# Side-chain recognition between a minibinder and a PLP-dependent transferase

Target, a PLP-dependent transferase from Paratractidigestivibacter faecalis: MGAPSNNAAQFGPLVAVAAGGPPLDRLAELAESMPAGEWRARSDAAQAVACYLACHPRVAAVRYPGLTSDPDYQRASSTLRCGFGPWVDVCPAGGEKPGWLRLDVTDADASAWVYRLEELLAER

Starting minibinder, 67 residues: SRETLEKKLEALEKLNKVLFAQPGGMKSVLKSLKEQMEKLKKMIKESGDKELMERIEALKEEHDKNN

A model of the two together, with the target as the first chain:
């Protein structure tokens, strides 16, 4: 109930973030900081996870620059290379004030992420 | 455990369904999904679970048909 109800410890791997979606300039910097193979693998997993979350009934909204419906898709397509990065922003459905949470897809195993997210979302 | 294998299989089934509903530009993602199916199939084979083996084979066939 307290002020930090949106912190990562309460929602597992999700961290509270501002609205606006994953920032493309930060994603570009992140891409330069990691091996290209890692960027590709984490981007592929994040893309899959974003698609999953976008279709989930307990998710009100998703921001991921690799979704064709995302406001940043066109700009991301022209500025990021070899993937759209490992950050997926999600707004869970619910009666409380809406807030954005960022999933940092650190592992390329998309099915493991989906399994974990199913458990977290089902607990509501 | 069987429960863990079954939940991973359910996750792959959900991913396969949502990814083929998306417009193009997904070749790398679909390839990665196929690799995850192969890894899970090896684990299911080692477990000896016939029902999960039939499900993963059906999923792989559905994936290949949609590619």
């Amino acid at each position: 109930m307290g002020a930090p109800s949106n912190n990562a410890a309460q929602f597992g791997p999700l961290v509270a973030v501002a609205a606006g979606g994953p920032p493309l300039d930060r994603l570009a910097e992140l891409a330069e900081s990691m091996p290209a193979g890692e960027w590709r693998a984490r981007s592929d997993a994040a893309q899959a996870v974003a698609c999953y979350l976008a279709c989930h009934p307990r998710v009100a909204a998703v921001r991921y620059p690799g979704l064709t419906s995302d406001p940043d898709y066109q700009r991301a397509s022209s500025t990021l290379r070899c993937g759209f990065g490992p950050w997926v922003d999600v707004c869970p459905a619910g009666g409380e004030k809406p807030g954005w949470l960022r999933l940092d897809v650190t592992d390329a195993d998309a099915s493991a992420w989906v399994y974990r997210l199913e458990e977290l979302l089902a607990e509501r | 455990s069987r429960e863990t294998l079954e939940k991973k299989l359910e996750a792959l089934e959900k991913l396969n369904k949502v990814l083929f509903a998306q417009p193009g530009g997904m070749k790398s993602v679909l390839k990665s999904l196929k690799e995850q199916m192969e890894k899970l199939k090896k684990m299911i084979k080692e477990s000896g679970d016939k029902e999960l083996m039939e499900r993963i084979e059906a999923l792989k066939e559905e994936h290949d048909k949609n590619n």

The site lay mainly on two helical stretches of the target. Ala48, Cys51, Ala110, Ser111 and Val114 formed a central surface of small side chains, bordered by the charged Arg40, Asp44, Asp109 and Glu118. The binder's first helix laid Ala11, Leu15, Val18 and Leu19 across this centre, while the following loop and second helix reached the target's Gln47 and Asp44.

All structures and binding outcomes described here were computational estimates, and none was measured. Each variant carried one or more swaps in the binder and was compared with the working design, the best so far, which was initially the starting sequence.

## 1. Lys8His

Lys8His, in the first helix, was predicted to leave binding essentially unchanged. The lysine had only grazed the target's Asp109 and Ser111, whereas histidine rested against Ala112 and Tyr115. The new packing brought no evident advantage, and the swap was set aside.

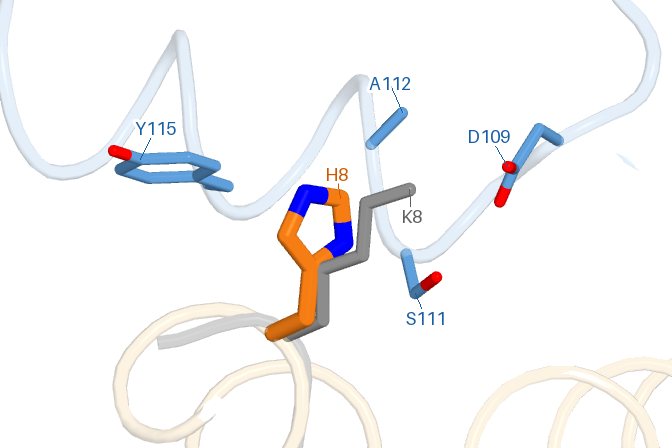
Lys8His, with the old side chain in gray, the new one in orange, and target Asp109, Ser111, Ala112 and Tyr115 in blue. Only one of the repeated predictions is pictured each time, with dashes for its possible hydrogen bonds; a bond that most other predictions lack is treated as absent in the text.

## 2. Lys14Tyr/Gln22Met

The double swap Lys14Tyr/Gln22Met was predicted to diminish binding sharply. The binder's Lys14 had formed a salt bridge with target Glu118, and its loop residue Gln22 had touched target Cys51. The variant could not be placed reliably. Losing the charge pair may have mattered, but neither swap was tested alone.

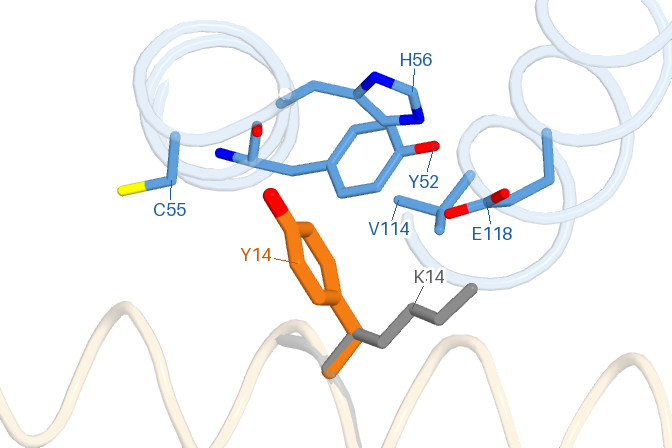
Lys14Tyr, overlaid on the earlier design's pose, with target Tyr52, Cys55, His56, Val114 and Glu118.

## 3. Gln22Lys

Gln22Lys greatly diminished predicted binding. A positive charge replaced the neutral amide beside target Cys51, and no dependable arrangement of the complex emerged. The charge may have been poorly suited to this uncharged patch.

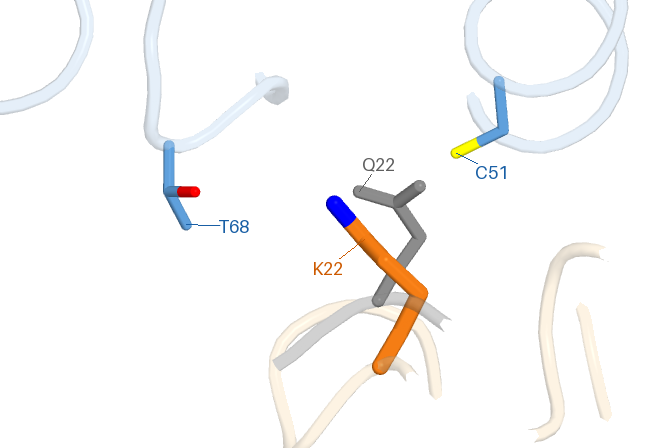
Gln22Lys, overlaid on the earlier design's pose, with target Cys51 and Thr68.

## 4. Val29Leu

In the second helix, Val29Leu was predicted to diminish binding. Valine had fitted against the target's Asp44, Gln47 and Ala48, but with leucine the binding geometry became uncertain. Since both side chains are hydrophobic, size or shape was the likelier cause.

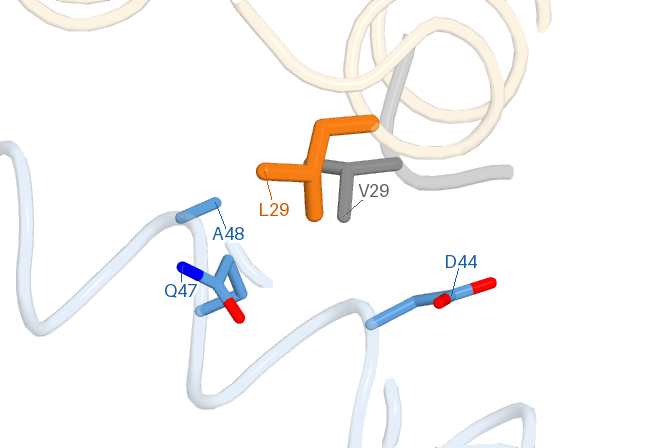
Val29Leu beside target Asp44, Gln47 and Ala48.

## 5. Leu15Asn/Pro23Ile

Predicted binding fell steeply with Leu15Asn/Pro23Ile. The binder's Leu15 had occupied the middle of the interface, against target Ala48, Ala110, Ser111 and Val114, while its loop residue Pro23 merely brushed target Thr68. The variant had no convincing fit. Burying a polar amide was plausibly costly, although removing proline could also have loosened the loop.

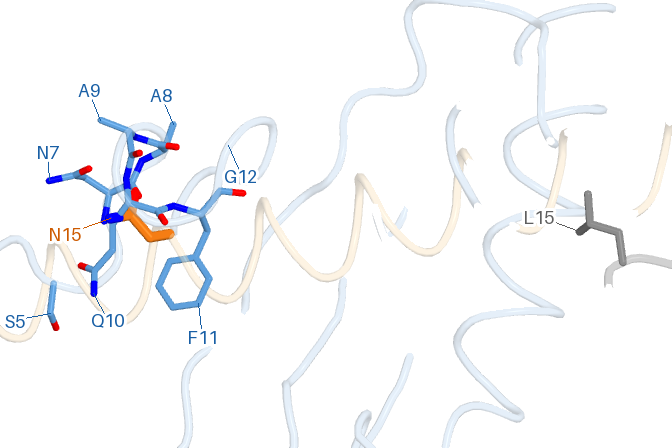
Leu15Asn, overlaid on the earlier design's pose, with target Ser5, Asn7, Ala8, Ala9, Gln10, Phe11 and Gly12.

## 6. Ala11Arg

Ala11Arg was predicted to diminish binding severely. The alanine's methyl group had sat against target Ser111 and Val114, and the arginine variant found no reliable placement. The helices probably approached too closely here to admit a long, charged side chain.

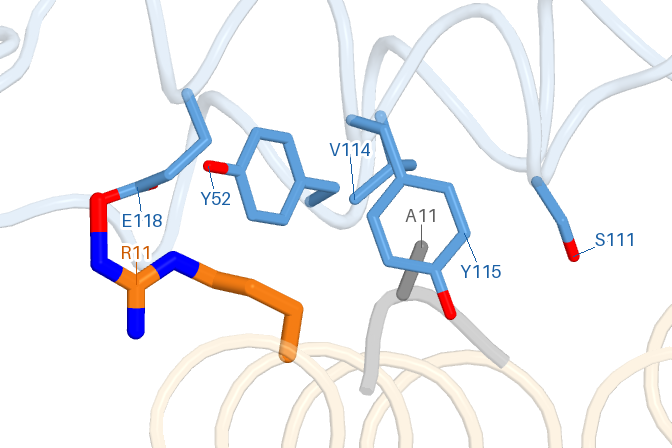
Ala11Arg among target Tyr52, Ser111, Val114, Tyr115 and Glu118.

## 7. Leu15Val

With Leu15Val, predicted binding diminished. Leucine had spanned the gap between target Ala48 and Val114, and the shorter side chain left the complex poorly defined. Hydrophobic character alone seemed insufficient without the reach to meet both target helices.

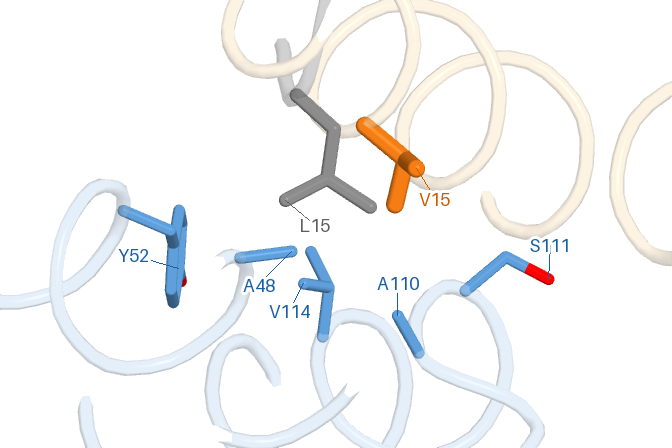
Leu15Val with target Ala48, Tyr52, Ala110, Ser111 and Val114.

## 8. Ser28Asn

Ser28Asn made no appreciable difference to predicted binding. On the second helix, serine had hydrogen-bonded to target Asp44, whereas asparagine leaned on target Arg40. One modest contact apparently replaced another, and the working design kept serine.

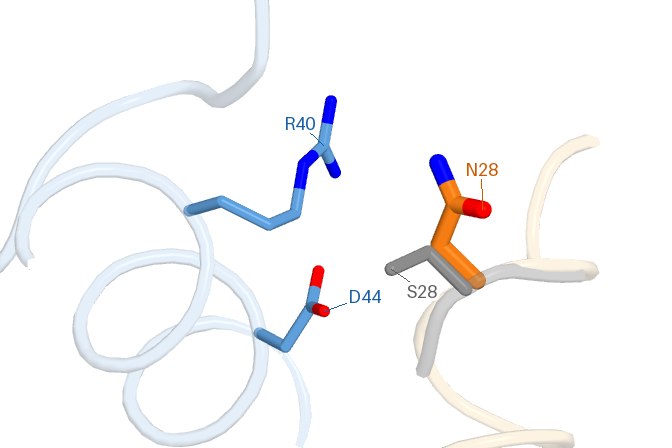
Ser28Asn beside target Arg40 and Asp44.

## 9. Gln22Ile

The loop swap Gln22Ile was predicted to diminish binding. Glutamine had lain against target Cys51, but no trustworthy contacts could be assigned to isoleucine. With both a charged and a branched hydrophobic replacement faring worse, the position appeared to prefer a flexible, neutral, polar side chain.

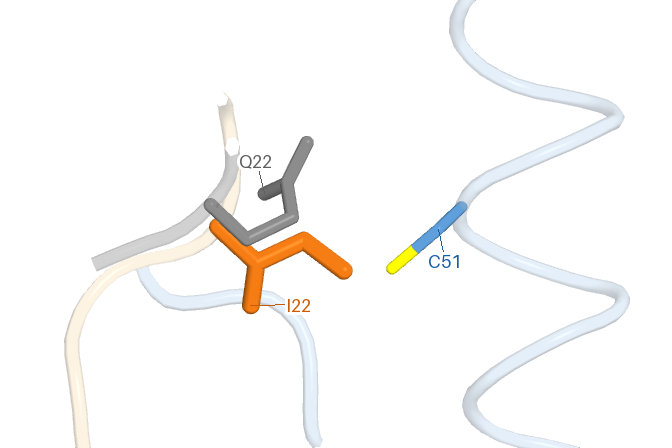
Gln22Ile, overlaid on the earlier design's pose, with target Cys51.

## 10. Lys8Ile

Lys8Ile strongly diminished predicted binding. The variant could not be positioned with confidence, and lysine's faint contacts with target Asp109 and Ser111 hardly explained so large a loss. Because histidine had been tolerated, this edge of the site may have needed a polar partner.

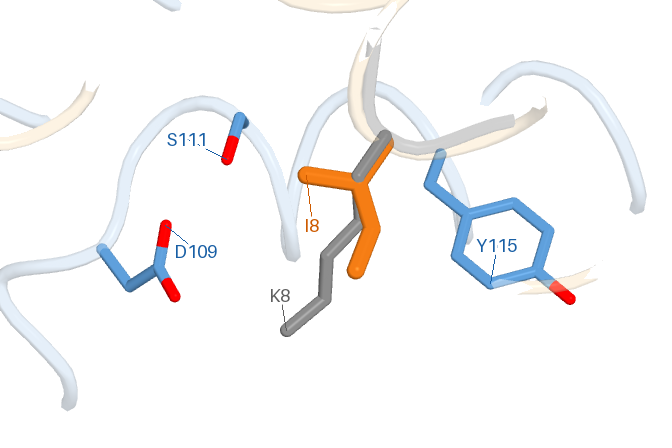
Lys8Ile, overlaid on the earlier design's pose, with target Asp109, Ser111 and Tyr115.

## 11. Ser28Arg

Ser28Arg was predicted to boost binding. Serine's hydrogen bond to target Asp44 gave way to a salt bridge, and arginine also lay along target Arg40 and hydrogen-bonded to its backbone. These gains apparently outweighed the repulsion between the neighbouring arginines. The variant became the working design.

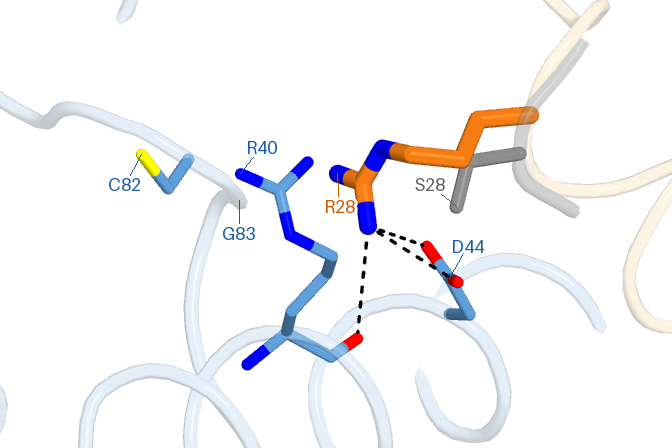
Ser28Arg with target Arg40, Asp44, Cys82 and Gly83.

## 12. Leu12Ala

Leu12Ala, in the first helix, diminished predicted binding. Leucine had pressed against target Ser111, which alanine scarcely reached. The binder's Lys8 also lost a salt bridge to target Asp109 that was present in the working design. New contacts from binder Leu15 to target Ser111, and from binder Gln36 to the backbone of target Ala108, evidently did not compensate.

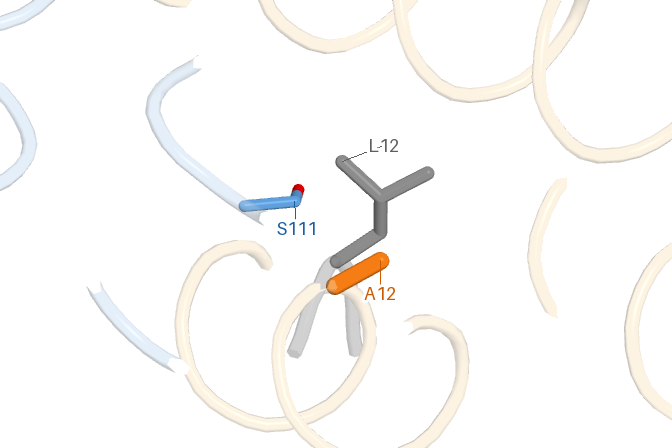
Leu12Ala beside target Ser111.

## 13. Lys8His/Val29Ala

Together, Lys8His/Val29Ala were predicted to diminish binding greatly. The swaps removed the lysine paired with target Asp109 and shortened the valine that had covered target Gln47 and Ala48. No well-defined complex resulted. Alanine may have left a gap, but the loss could not be assigned to either swap alone.

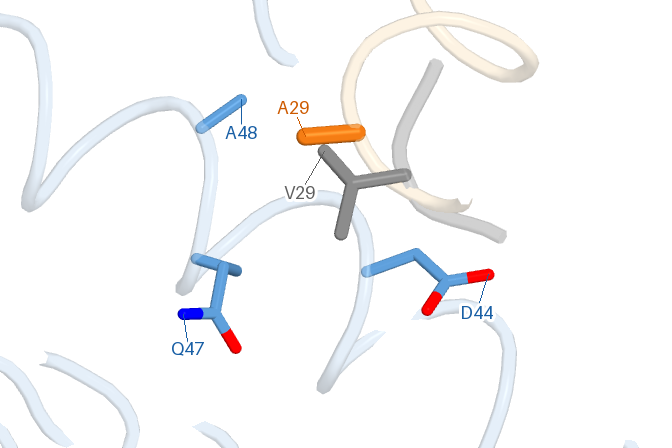
Val29Ala with target Asp44, Gln47 and Ala48.

## 14. Lys8His/Leu12Ala

The combination Lys8His/Leu12Ala was predicted to boost binding. In place of lysine's salt bridge, histidine hydrogen-bonded to the target's Asp109, Ser111 and Ala112 backbone, and nestled against the latter two residues. Binder Ala12 hardly met target Ser111, but binder Ala11 and Leu15 gained packing on target Tyr115 and Ser111, respectively. Meanwhile, binder Val18 left target Cys55, and binder Gln36 lost its hydrogen bonds to the target backbone at Ala110 and Ser111.

Histidine alone had been neutral in the starting design, and alanine alone had been unfavorable, so the swaps seemed to depend on each other. The smaller residue may have given the histidine, a helical turn away, room to settle around target Ser111. Both were carried forward.

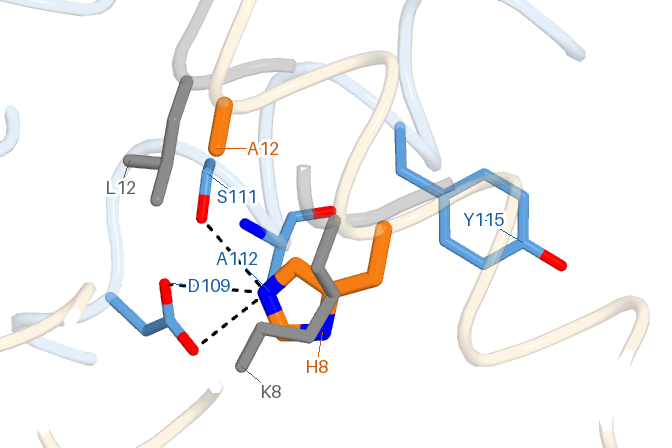
Lys8His/Leu12Ala with target Asp109, Ser111, Ala112 and Tyr115.

## 15. Arg28Ser

The reversion Arg28Ser was predicted to diminish binding. Serine recovered its hydrogen bond to target Asp44 but gave up the salt bridge and the packing against target Arg40. Binder Val29 gained contact with target Asp44, while binder Met26 parted from target Cys51. The result supported arginine in this background too, and it was retained.

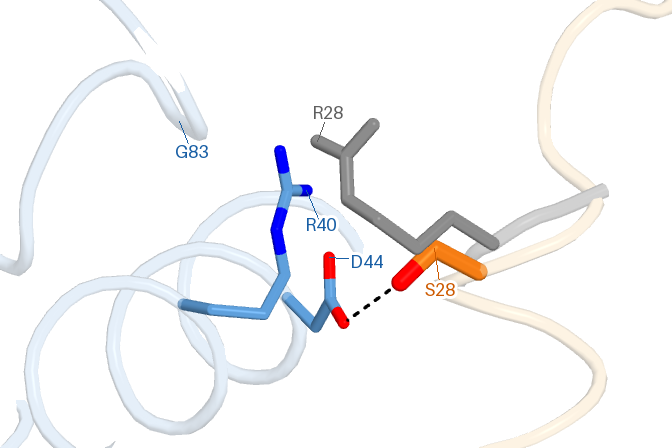
Arg28Ser with target Arg40, Asp44 and Gly83.

## 16. Lys60Ile

In the third helix, Lys60Ile boosted predicted binding. Neither side chain made lasting contact with the target, and binder Met26 lost its packing against target Cys51, so the contacts did not explain the gain. An effect on the binder's own fold was possible. The swap joined the working design.

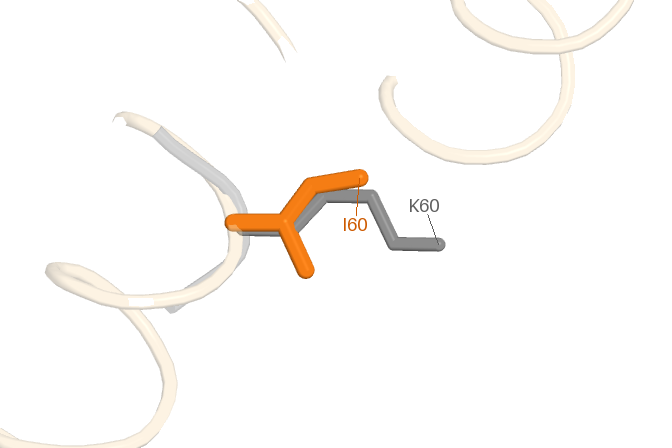
Lys60Ile, with no target residue near enough to be drawn.

## 17. Val18Thr/Gln36Ile

Val18Thr/Gln36Ile was predicted to diminish binding drastically. The binder's Val18 had touched target Cys51, and its Gln36 had rested on target Ala108 and Asp109. The variant's placement was uncertain. One swap put a hydroxyl into a nonpolar contact and the other put a hydrocarbon beside an acid, and either could have contributed.

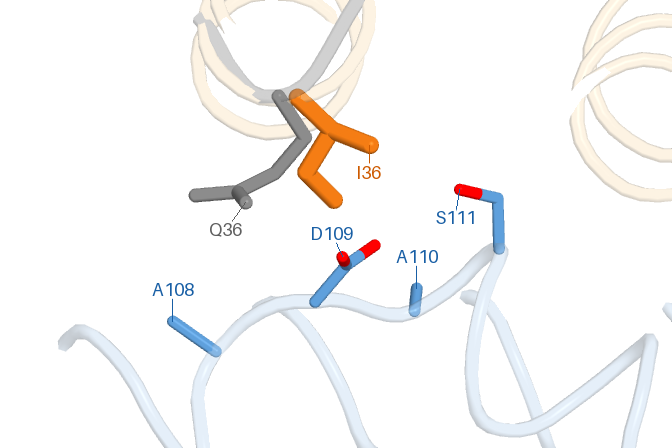
Gln36Ile, overlaid on the earlier design's pose, with target Ala108, Asp109, Ala110 and Ser111.

## 18. Ala11Leu

Ala11Leu greatly diminished predicted binding. Alanine had been tucked against target Ser111, Val114 and Tyr115, and leucine yielded no credible fit. As arginine had also fared poorly here, bulk seemed the common problem, regardless of charge.

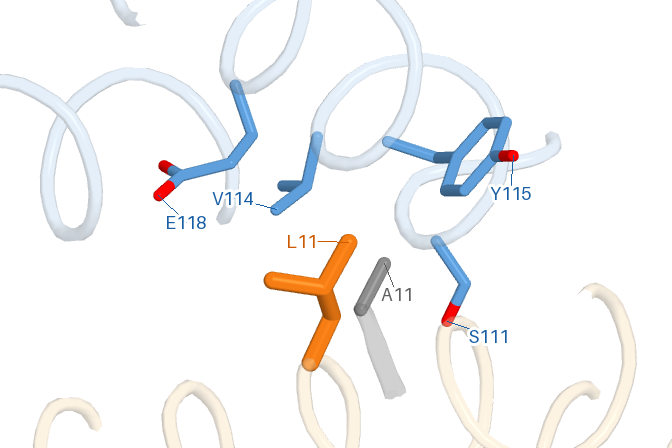
Ala11Leu among target Ser111, Val114, Tyr115 and Glu118.

## The final design and the target's preferences

The best design overall carried Lys8His/Leu12Ala/Ser28Arg/Lys60Ile. Its interface was modelled with confidence, and the swaps together were predicted to boost binding greatly over the start.

Final sequence: SRETLEKHLEAAEKLNKVLFAQPGGMKRVLKSLKEQMEKLKKMIKESGDKELMERIEALIEEHDKNN

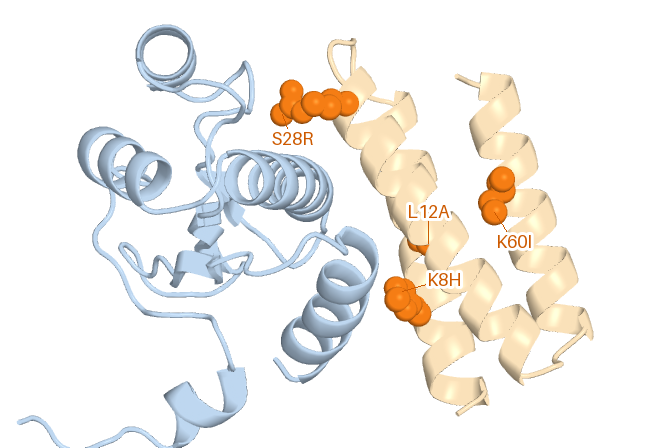
The whole final complex, with the target in pale blue, the binder in pale orange, and side chains that differ from the start as orange spheres.

The predictions favored a closely fitted nonpolar centre on the binder: a small Ala11 against target Ser111, Val114 and Tyr115, a full-length Leu15 between target Ala48 and Val114, and a compact Val29 beside target Gln47 and Ala48. Binder Val18 and Leu19 covered target Cys51, although neither was varied alone.

Around that centre, they favored polar partners. Binder Arg28 paired with target Asp44, and binder His8, when accompanied by Ala12, hydrogen-bonded to target Asp109 and Ser111. The binder also kept the neutral Gln22 beside target Cys51 and the Lys14 salt bridge to target Glu118. Away from the interface, its Ile60 was preferred for reasons that remained unclear.

In the binder, the predictions argued against bulk at position 11, a shorter side chain at 15, leucine at 29, isoleucine at 8, and lysine or isoleucine at 22.